# A nanobody against the NodB homology domain-containing protein

Target, NodB homology domain-containing protein: MVLTHDVDTARGVARCEQLMALEQELGFRSSFNFVAYDYHLPPALRNKLVSHGFEVGVHGLEHNRKLYESAESFERHAVQINNYLKEWGAVGFRSPCVYHNFEWLHQLDIIYEASAFDTDPFEPQSDGLKTIFPVQQNKVPGREYVVLPYTLPQDFTMFILFREKDISIWKEKLRWIAEHGGMALLITHPDYMSFDGNIGYDEYPHELYRDLLDHIRTEYEGQYWHQLPQEVACFWNKSMCKL

Starting nanobody, with residues numbered sequentially along the chain: QVQLQESGGGLVQAGGSLRLSCAASERISDSLVVGWFRQGPGKEREFAAAIVISEGITYYADSVKGRFTISRDNDKNTVYLQMNSLKPDDTAVYYCAAQDLRLGKPGIEPENFDYWGQGTQVTVSS

Folding the sequences together gives this model.
């Protein structure tokens, strides 16, 4: 079971500590993926997350498609992304808007990336995945990485796009993953989570996420391995373990 | 700007099946949600089904769950609606629509969708 968060705006930054506190209360840890340019990310917040056993990752320079416009665009941006990976002590990448190119991603100083969804048999993308397990990418020696597909629908898709009133879709997919012994990996966004009861058009009550965590903790007790994305990558390929 | 054209409508007996096609004028962008709406006689246009292109996730109105299946073929720039176990209440004009998640406000109401086809008539006889 792998929990990940994409922080797309300053509103999400302001909610990271509340989201961390929620997960700590329920005995969970997660990764937080930050965009380098679109908002101010206080170093104190990054340090606090890491000091509490959470992971920090890079979610691109800007939350847009510019990174993937061309091979040349990717090369230019990759230099800057690698600088942020080093500065933040991060080893993972989540592409903005979940775009991906598995060949170009070898340019990043990462041990894992987590941008592809598991089950789109009709998706013609050259980098599409049809698995609920990690996938090793070894095409460039010395620059190997693990792909961690997300296997549950994002909170945006569930609650902002589809306006779901409960977590039944998450529960159904989670049960299917559990029956097949797969990796349950979830993307949520603190940007869309309301912690104060005031639910804007592009928000949902954080209790829906809490309900999922409670469901996992109670219904699957003793039946799952809960780890950070970097720990799963290390398990899948021992060369990906941090020293 | 994507243009959408529906096909495959017609007359079918209750309990029968029909497959609608929605052809896009260009490659369906990963930022799109493609859906089907329907408008029965004297009724408002209502959501039937959608597919989130980037994720491949499908979503259905309660009235069609288990009977309708939305899918796509990126090689043909086409989205399909397979309609099984059809009922007279399924009689409607069916519209293909697309929402660009980079534009406007996300949702599954008609006003959330930016691009529309002309519609295709489906008639289910009793």
């Amino acid at each position: 079971m792998v929990l990940t968060h994409d922080v797309d705006t300053a509103r999400g930054v302001a909610r990271c500590e509340q989201l961390m506190a929620l997960e700590q209360e329920l005995g969970f840890r997660s990764s937080f993926n930050f965009v380098a340019y679109d908002y101010h990310l206080p170093p104190a917040l990054r340090n606090k997350l890491v000091s509490h056993g959470f992971e920090v990752g890079v979610h691109g320079l800007e939350h847009n498609r510019k990174l993937y416009e061309s091979a040349e665009s990717f090369e230019r941006h990759a230099v800057q992304i690698n600088n942020y990976l080093k500065e933040w002590g991060a080893v993972g990448f989540r592409s903005p808007c979940v775009y991906h190119n598995f060949e170009w991603l070898h340019q990043l100083d990462i041990i894992y990336e987590a941008s592809a969804f598991d089950t789109d048999p009709f998706e013609p993308q050259s980098d599409g995945l049809k698995t609920i397990f990690p996938v090793q990418q070894n095409k460039v020696p010395g620059r190997e990485y693990v792909v961690l597909p997300y296997t549950l629908p994002q909170d945006f898709t569930m609650f902002i796009l589809f306006r779901e009133k409960d977590i039944s879709i998450w529960k159904e997919k989670l049960r299917w993953i559990a029956e097949h012994g797969g990796m349950a990996l979830l993307i949520t966004h603190p940007d869309y989570m309301s912690f104060d009861g005031n639910i804007g058009y592009d928000e949902y009550p954080h209790e829906l996420y809490r309900d999922l965590l409670d469901h996992i903790r109670t219904e699957y007790e003793g039946q799952y391995w809960h780890q950070l994305p970097q720990e799963v990558a290390c398990f899948w390929n021992k060369s990906m373990c941090k020293l | 700007q994507v243009q959408l054209q529906e096909s495959g409508g017609g007359l079918v007996q209750a309990g029968g099946s029909l497959r609608l096609s929605c052809a896009a004028s260009e490659r369906i962008s990963d930022s799109l949600v493609v859906g089907w709406f329907r408008q029965g006689p004297g009724k408002e246009r209502e959501f039937a089904a959608a597919i989130v292109i980037s994720e491949g996730i499908t979503y259905y109105a309660d009235s069609v769950k288990g009977r309708f299946t939305i899918s796509r073929d990126n090689d043909k720039n086409t989205v399909y609606l397979q309609m099984n176990s059809l009922k007279p209440d399924d009689t409607a004009v069916y519209y293909c629509a697309a929402q660009d998640l980079r534009l406007g406000k996300p949702g599954i109401e008609p006003e959330n969708f930016d691009y529309w086809g002309q519609g295709t008539q489906v008639t289910v006889s009793s």

All the effects on binding described here were predicted by computation; none was measured in the laboratory.

## CDR2 and the three loops together

Round 1 made two CDR2 mutations in the starting design, V52T and G56A. The pair was predicted to destabilize the complex severely, so the starting design remained the template. In it, Val52 packed against the target's Phe162, while Gly56 made only a glancing contact with the target's Asp120. The double mutant gave no bound arrangement that could be trusted, so its own contacts cannot be read. Threonine is more polar than valine and probably suits an aromatic neighbour less well, but this round alone cannot separate the two changes.

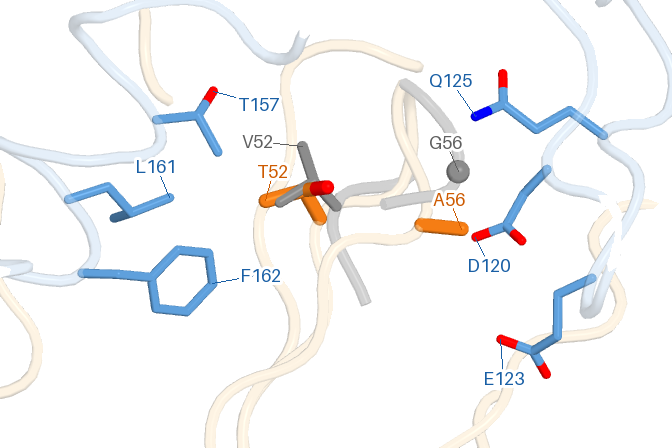
V52T and G56A, with the old side chains in gray, the new ones in orange and target residues, including Phe162 and Asp120, in blue. Each close-up shows one of several predicted models, with close polar atoms joined by dashes; the description keeps to bonds found in a majority of the models.

Round 2 touched all three loops, with S31K in CDR1, Y59M in CDR2 and L101R in CDR3. Predicted binding was weaker, and the template was kept. Before the change, Ser31 lightly touched the target's Arg65 and Tyr99. Tyr59 packed on Phe162, Glu164 and Ile169 and hydrogen-bonded to Glu164, and Leu101 packed on Phe156. No reliable pose emerged for the triple mutant. One plausible contributor is L101R, which would set a charged side chain against the target's aromatic Phe156, though the three mutations were never separated.

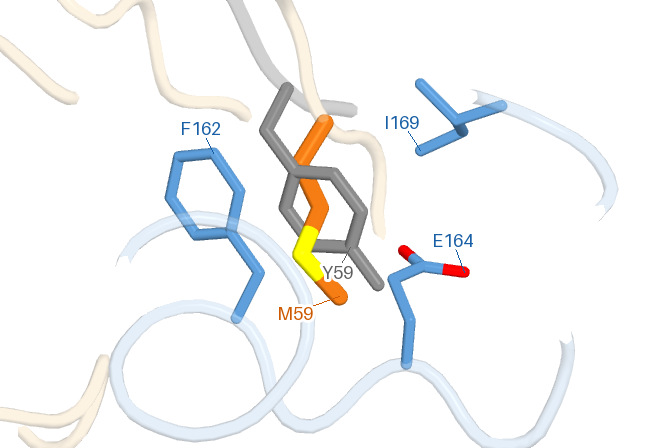
Y59M, shown with the target's Phe162, Glu164 and Ile169.

## The tip of CDR3 and the CDR2 loop

Round 3 was a single CDR3 mutation, R102N. The modelled interaction got stronger, and the mutant became the new template. Arg102 had sat close to the target's Arg65, two positive charges near each other. Asn102 made no lasting contact with the target at all. The gain therefore probably came from removing a repulsion rather than from adding an attraction.

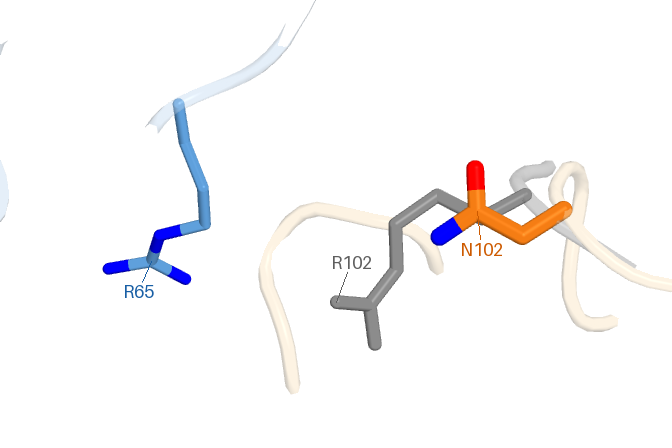
R102N, shown with the target's Arg65.

Round 4 combined R27P in CDR1, E55W in CDR2 and L101I in CDR3. Computed binding fell sharply, and the R102N design stayed in place as the template. Arg27 had no steady partner on the target. Glu55 hydrogen-bonded to the target's Gln154 and Thr157 and packed on Gln154, while Leu101 rested on Phe156. The model could not place the mutant with confidence. Tryptophan lacks the acidic group of glutamate, so the loss of those polar contacts may have mattered, but the blame cannot be divided among the three.

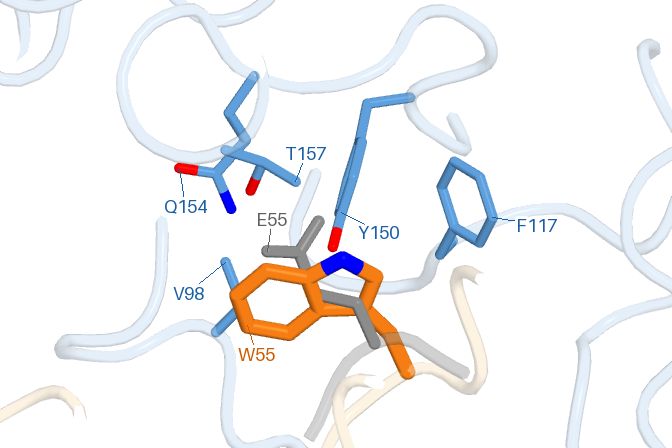
E55W, with the variant laid onto the earlier design's pose, near the target's Phe117, Tyr150, Gln154 and Thr157.

Round 5 returned to G56A, this time alone. Computed binding was essentially unchanged, and the template was not replaced. Gly56 had brushed the target's Glu123 and Gln125; Ala56 brushed Asp120 and Glu123 instead. One faint contact was exchanged for another, and a methyl group seems to be tolerated here. That makes V52T the likelier source of the trouble in round 1, although the template had changed slightly in between.

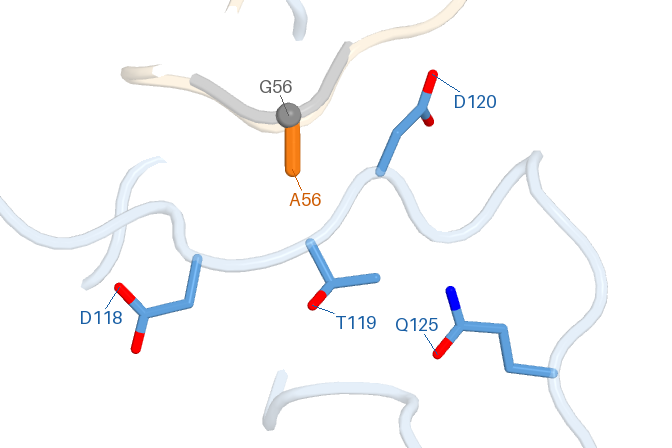
G56A, shown with the target's Asp118, Thr119, Asp120 and Gln125.

## The CDR1 edge and the body of CDR3

Round 6 placed two mutations in CDR1, R27Y and S31D. Together they were predicted to stabilize the complex, and the double mutant was carried forward as the template. Position 27 had no steady contact with the target either before or after. Ser31 had none in this template, whereas Asp31 came just within reach of the target's Arg65. An acid beside a positive charge is a favourable match, which makes S31D the more natural explanation, but neither mutation was tested by itself.

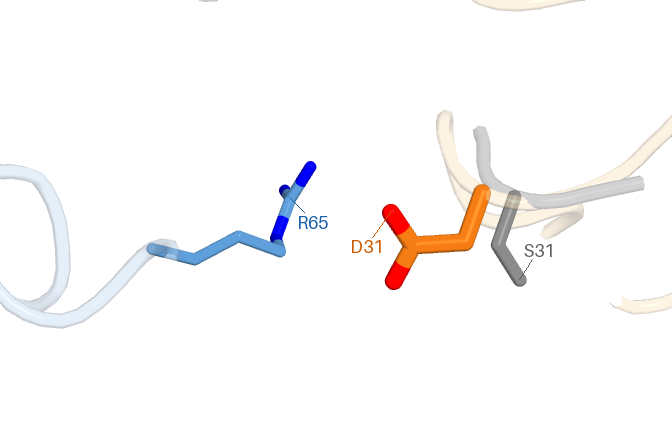
S31D, shown with the target's Arg65.

Round 7 changed one CDR3 residue, I108F. Predicted binding was far weaker, and the mutation was dropped. Ile108 had packed on the target's Phe162. With phenylalanine in its place, no dependable pose was found. Both side chains are hydrophobic, so the difficulty may be one of size or shape, with the larger ring fitting poorly where isoleucine had fitted.

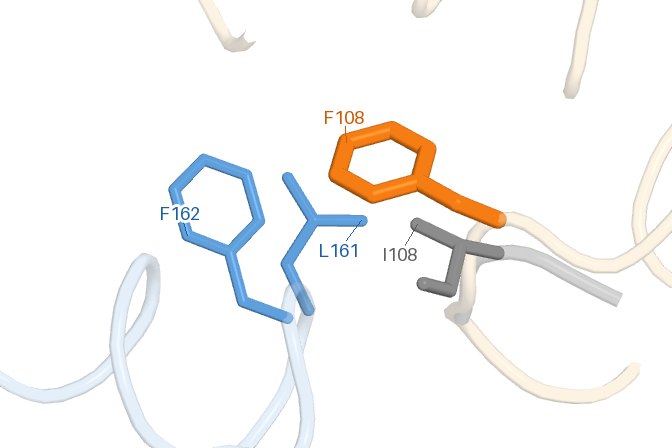
I108F, shown with the target's Leu161 and Phe162.

Round 8 altered two adjacent CDR3 residues, P106A and G107L. The pair was predicted to destabilize the complex by a wide margin, leaving the template as it was. Pro106 had packed on the target's Phe156, Ile160, Leu161 and Tyr201, and its backbone had hydrogen-bonded to Arg163 and Tyr201. Gly107 had only grazed Ile160, Leu161 and Tyr201. The mutant had no trustworthy pose. Alanine offers less hydrophobic surface than proline, and leucine adds bulk next door; either could have contributed.

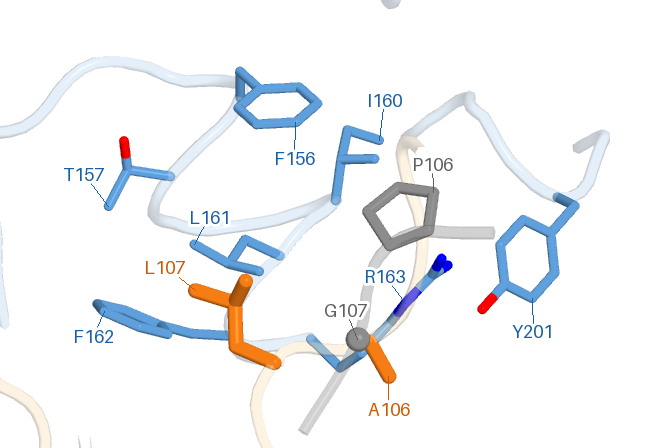
P106A and G107L, with the variant laid onto the earlier design's pose, near the target's Phe156, Ile160, Leu161, Arg163 and Tyr201.

## The CDR1 valine

Round 9 joined V33L in CDR1 to G56N in CDR2 and K105R in CDR3. The modelled interaction got weaker, and the template held. Val33 had packed on the target's Leu161; Leu33 packed on both Leu161 and Phe162. Residue 105 stayed against Tyr201 as lysine or arginine, and Leu101 gained packing on Leu161. On the other side, residue 56 lost its light touch on Gln125, and the binder's Ile57 no longer packed on Phe162. These mixed shifts do not clearly account for the result.

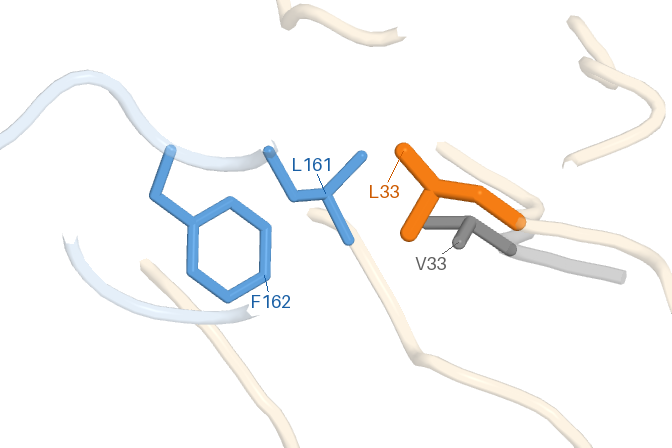
V33L, shown with the target's Leu161 and Phe162.

Round 10 tested V33D alone. Computed binding went down steeply, and the template was unchanged. Valine's packing on the target's Leu161 had no readable replacement, since the mutant's pose was not reliable. A negative charge facing a greasy leucine, with no compensating partner seen, is the probable reason.

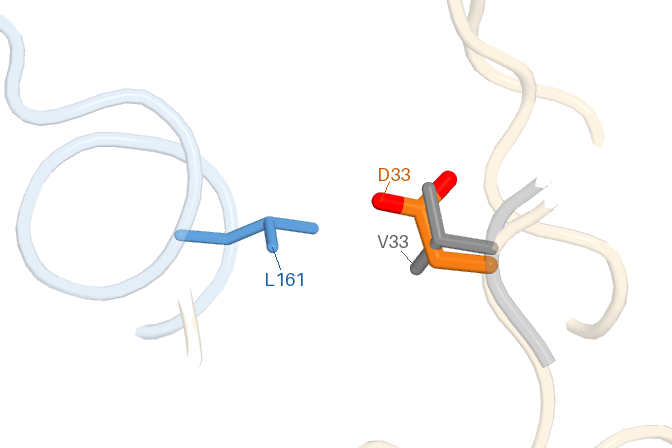
V33D, shown with the target's Leu161.

## The centre of CDR2 and the CDR3 proline

Round 11 brought Y27R and I28L in CDR1 together with I57F in CDR2. Predicted binding was stronger, and the triple mutant took over as the template. Y27R restored the arginine of the starting design, and neither position 27 nor position 28 held a steady contact before or after. Ile57 had packed on the target's Pro153 and Phe162; Phe57 packed on Phe117, Pro153, Thr157 and Phe162. In the new model, Ser29 also hydrogen-bonded to Arg65, Asp30 packed on Tyr99 and Ala50 packed on Phe162. The broader aromatic surface of Phe57 is the likeliest source of the gain, though the three mutations arrived together.

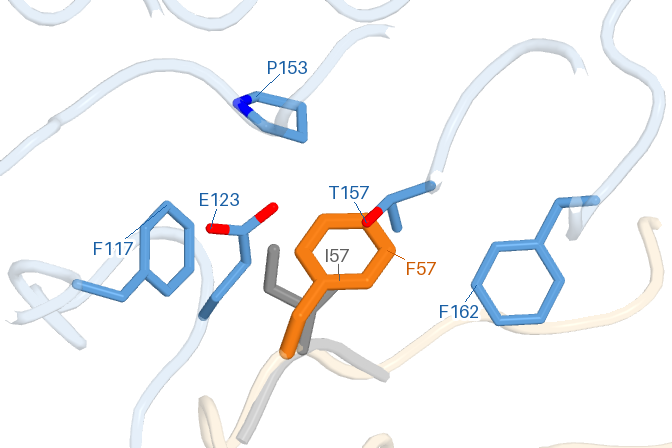
I57F, shown with the target's Phe117, Glu123, Pro153, Thr157 and Phe162.

Round 12 paired T58Y in CDR2 with P106Q in CDR3. This was predicted to destabilize the complex strongly, and the template stood. Thr58 had only skimmed the target's Glu123 and Gln125; Tyr58 packed on the first and hydrogen-bonded to the second. Gln106, however, kept packing only on Phe156 and a backbone hydrogen bond only to Tyr201, giving up the packing on Leu161 and Tyr201 and the backbone bond to Arg163. Glu55 also lost its hydrogen bond to Gln154. Polar glutamine probably suits this hydrophobic patch poorly, and the new contacts at position 58 did not make up the difference.

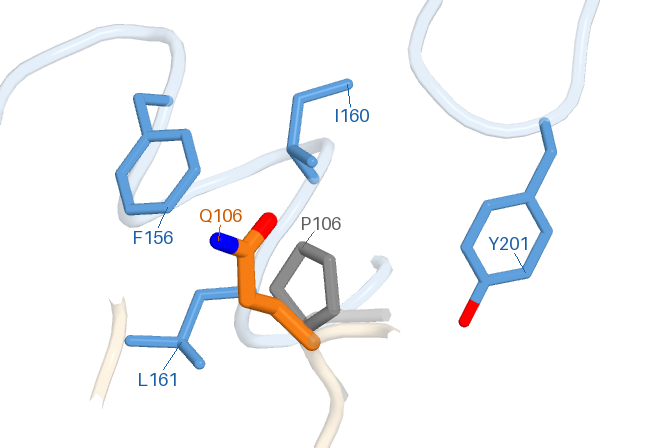
P106Q, shown with the target's Phe156, Ile160, Leu161 and Tyr201.

Round 13 combined D30N in CDR1, E55I in CDR2 and P106M in CDR3. Computed binding dropped heavily, and none of the three was kept. Asn30 lost the packing on the target's Tyr99. Ile55 packed on Phe117 and Tyr150 but gave up glutamate's hydrogen bonds to Tyr150 and Gln154. Met106 packed on Phe156 and Ile160, yet no longer on Leu161 or Tyr201, and its backbone bonded only to Tyr201. Contacts from Ser29 to Arg65, Tyr59 to Ile169 and Lys105 to Tyr201 also vanished, while the binder's Arg72 gained a hydrogen bond to Gln125. With losses this widespread, no single mutation can be held responsible.

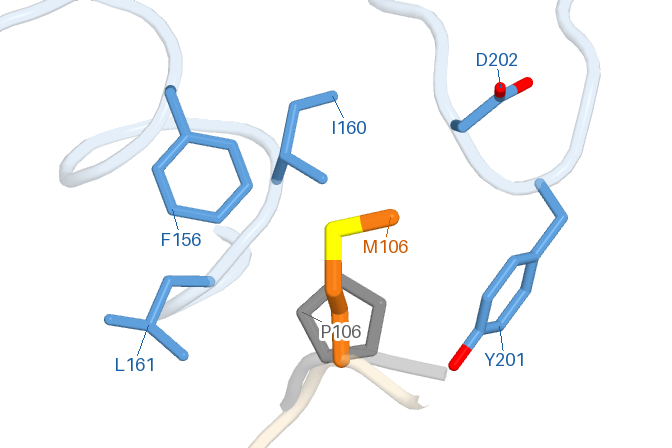
P106M, shown with the target's Phe156, Ile160, Leu161, Tyr201 and Asp202.

Round 14 isolated position 55 with E55D. The prediction barely moved, and the template kept its glutamate. Glu55 had hydrogen-bonded to the target's Tyr150 and Gln154 and packed on Tyr150. Asp55 kept the bond to Tyr150, lost the one to Gln154 and packed on Phe117 as well as Tyr150, while Phe57 let go of Phe117. The shorter side chain preserved the acid, which may be why so little changed.

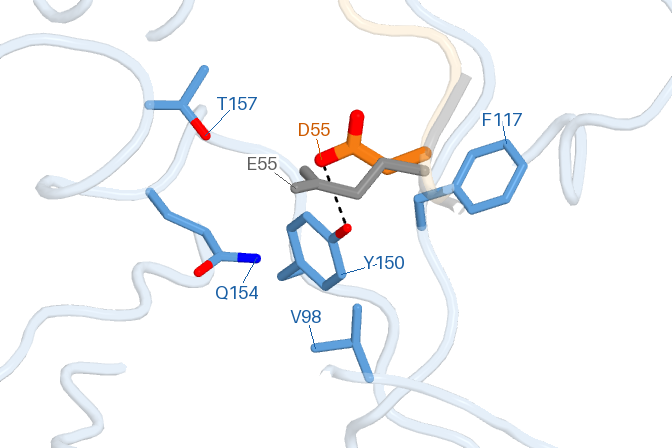
E55D, shown with the target's Val98, Phe117, Tyr150, Gln154 and Thr157.

Round 15 joined Y59W in CDR2 to P106H in CDR3. Predicted binding was much weaker, and the template remained. Trp59 kept its packing on the target's Phe162 and its hydrogen bond to Glu164, but no longer packed on Glu164 or Ile169. His106 retained both backbone hydrogen bonds, to Arg163 and Tyr201, yet packed only on Phe156. Since those backbone bonds survived, the lost packing at the two positions is the better candidate for the cause.

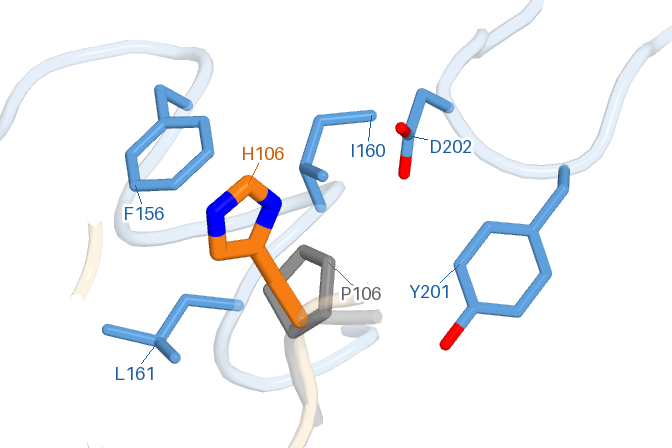
P106H, shown with the target's Phe156, Ile160, Leu161, Tyr201 and Asp202.

## The rim and floor of CDR2

Round 16 put T58K and Y59S in CDR2 alongside K105Y in CDR3. The complex was predicted to be less stable, and the template was retained. Lys58 formed a salt bridge with the target's Glu123, and Tyr105 still packed on Tyr201. Ser59 kept only the packing on Phe162, without tyrosine's contacts to Glu164 and Ile169. Phe57 exchanged Phe117 for Ile169, and Glu55 lost its bond to Tyr150. Serine's small side chain probably cost more than the new salt bridge returned, though the mutations were not separated.

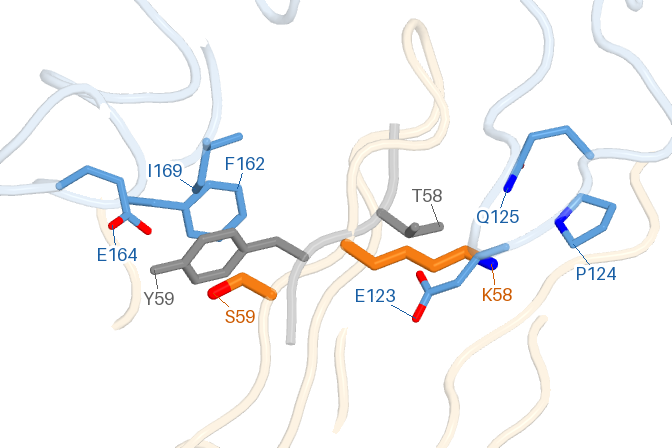
Y59S and T58K, shown with the target's Glu123, Pro124, Gln125, Phe162, Glu164 and Ile169.

Round 17 was A50I alone, in CDR2. The modelled interaction weakened, and alanine stayed. Ala50 had packed on the target's Phe162, but the larger isoleucine barely reached it, and the salt bridge between the binder's Asp31 and the target's Arg65 disappeared. The extra bulk may have disturbed a close fit.

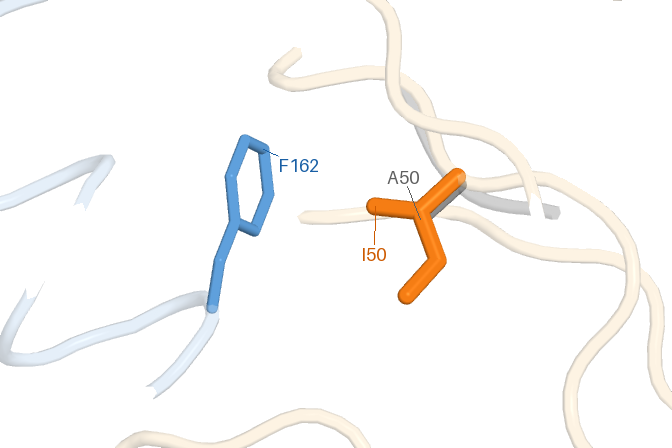
A50I, shown with the target's Phe162.

## The resulting interface

The best design overall was therefore the one from round 11. It differs from the start by I28L, S31D, I57F and R102N, and its predicted binding is far stronger.

Final nanobody: QVQLQESGGGLVQAGGSLRLSCAASERLSDDLVVGWFRQGPGKEREFAAAIVISEGFTYYADSVKGRFTISRDNDKNTVYLQMNSLKPDDTAVYYCAAQDLNLGKPGIEPENFDYWGQGTQVTVSS

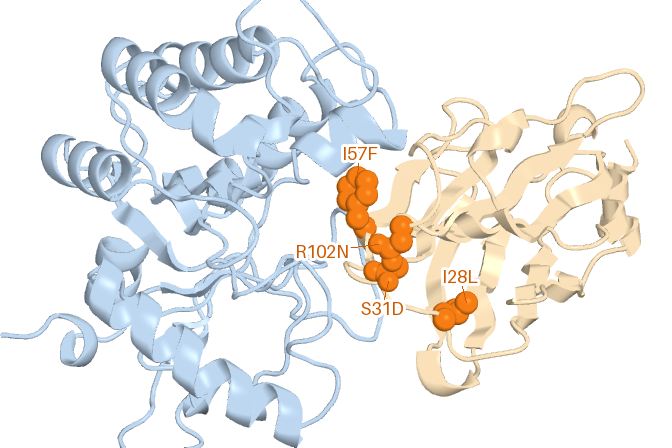
The whole final complex, with the target in pale blue, the binder in pale orange and the side chains that differ from the start as orange spheres.

## What this target wants from a binder

The predictions favor a hydrophobic centre built around the target's Phe156, Leu161 and Phe162. Val33, Ala50, Val52, Phe57, Leu101, Pro106 and Ile108 all pack there. Size matters as much as greasiness: isoleucine at 50 and phenylalanine at 108 each weakened the prediction when tested alone, whereas the larger aromatic at 57 came with a gain. A charge at 33 is best avoided. Proline at 106 looks hard to replace, since alanine, glutamine, methionine and histidine all appeared in much weaker designs, though always with other mutations.

Around this centre, polar partners need matching. Position 55 favors an acid, with glutamate and aspartate nearly equivalent, facing Tyr150 and Gln154. Tyrosine at 59 both packs and hydrogen-bonds; methionine, tryptophan and serine all accompanied losses, again never alone. Near Arg65, the predictions favor an acid at 31 and no positive charge at 102, the latter being the more firmly isolated lesson.

Some positions matter less, or remain unresolved. Position 56 tolerates alanine, and position 27 showed no steady contact with any residue whose pose could be read. New contacts to Glu123 from position 58 did not rescue the designs that contained them. Adding a contact at the rim, then, is a poor trade for disturbing the centre.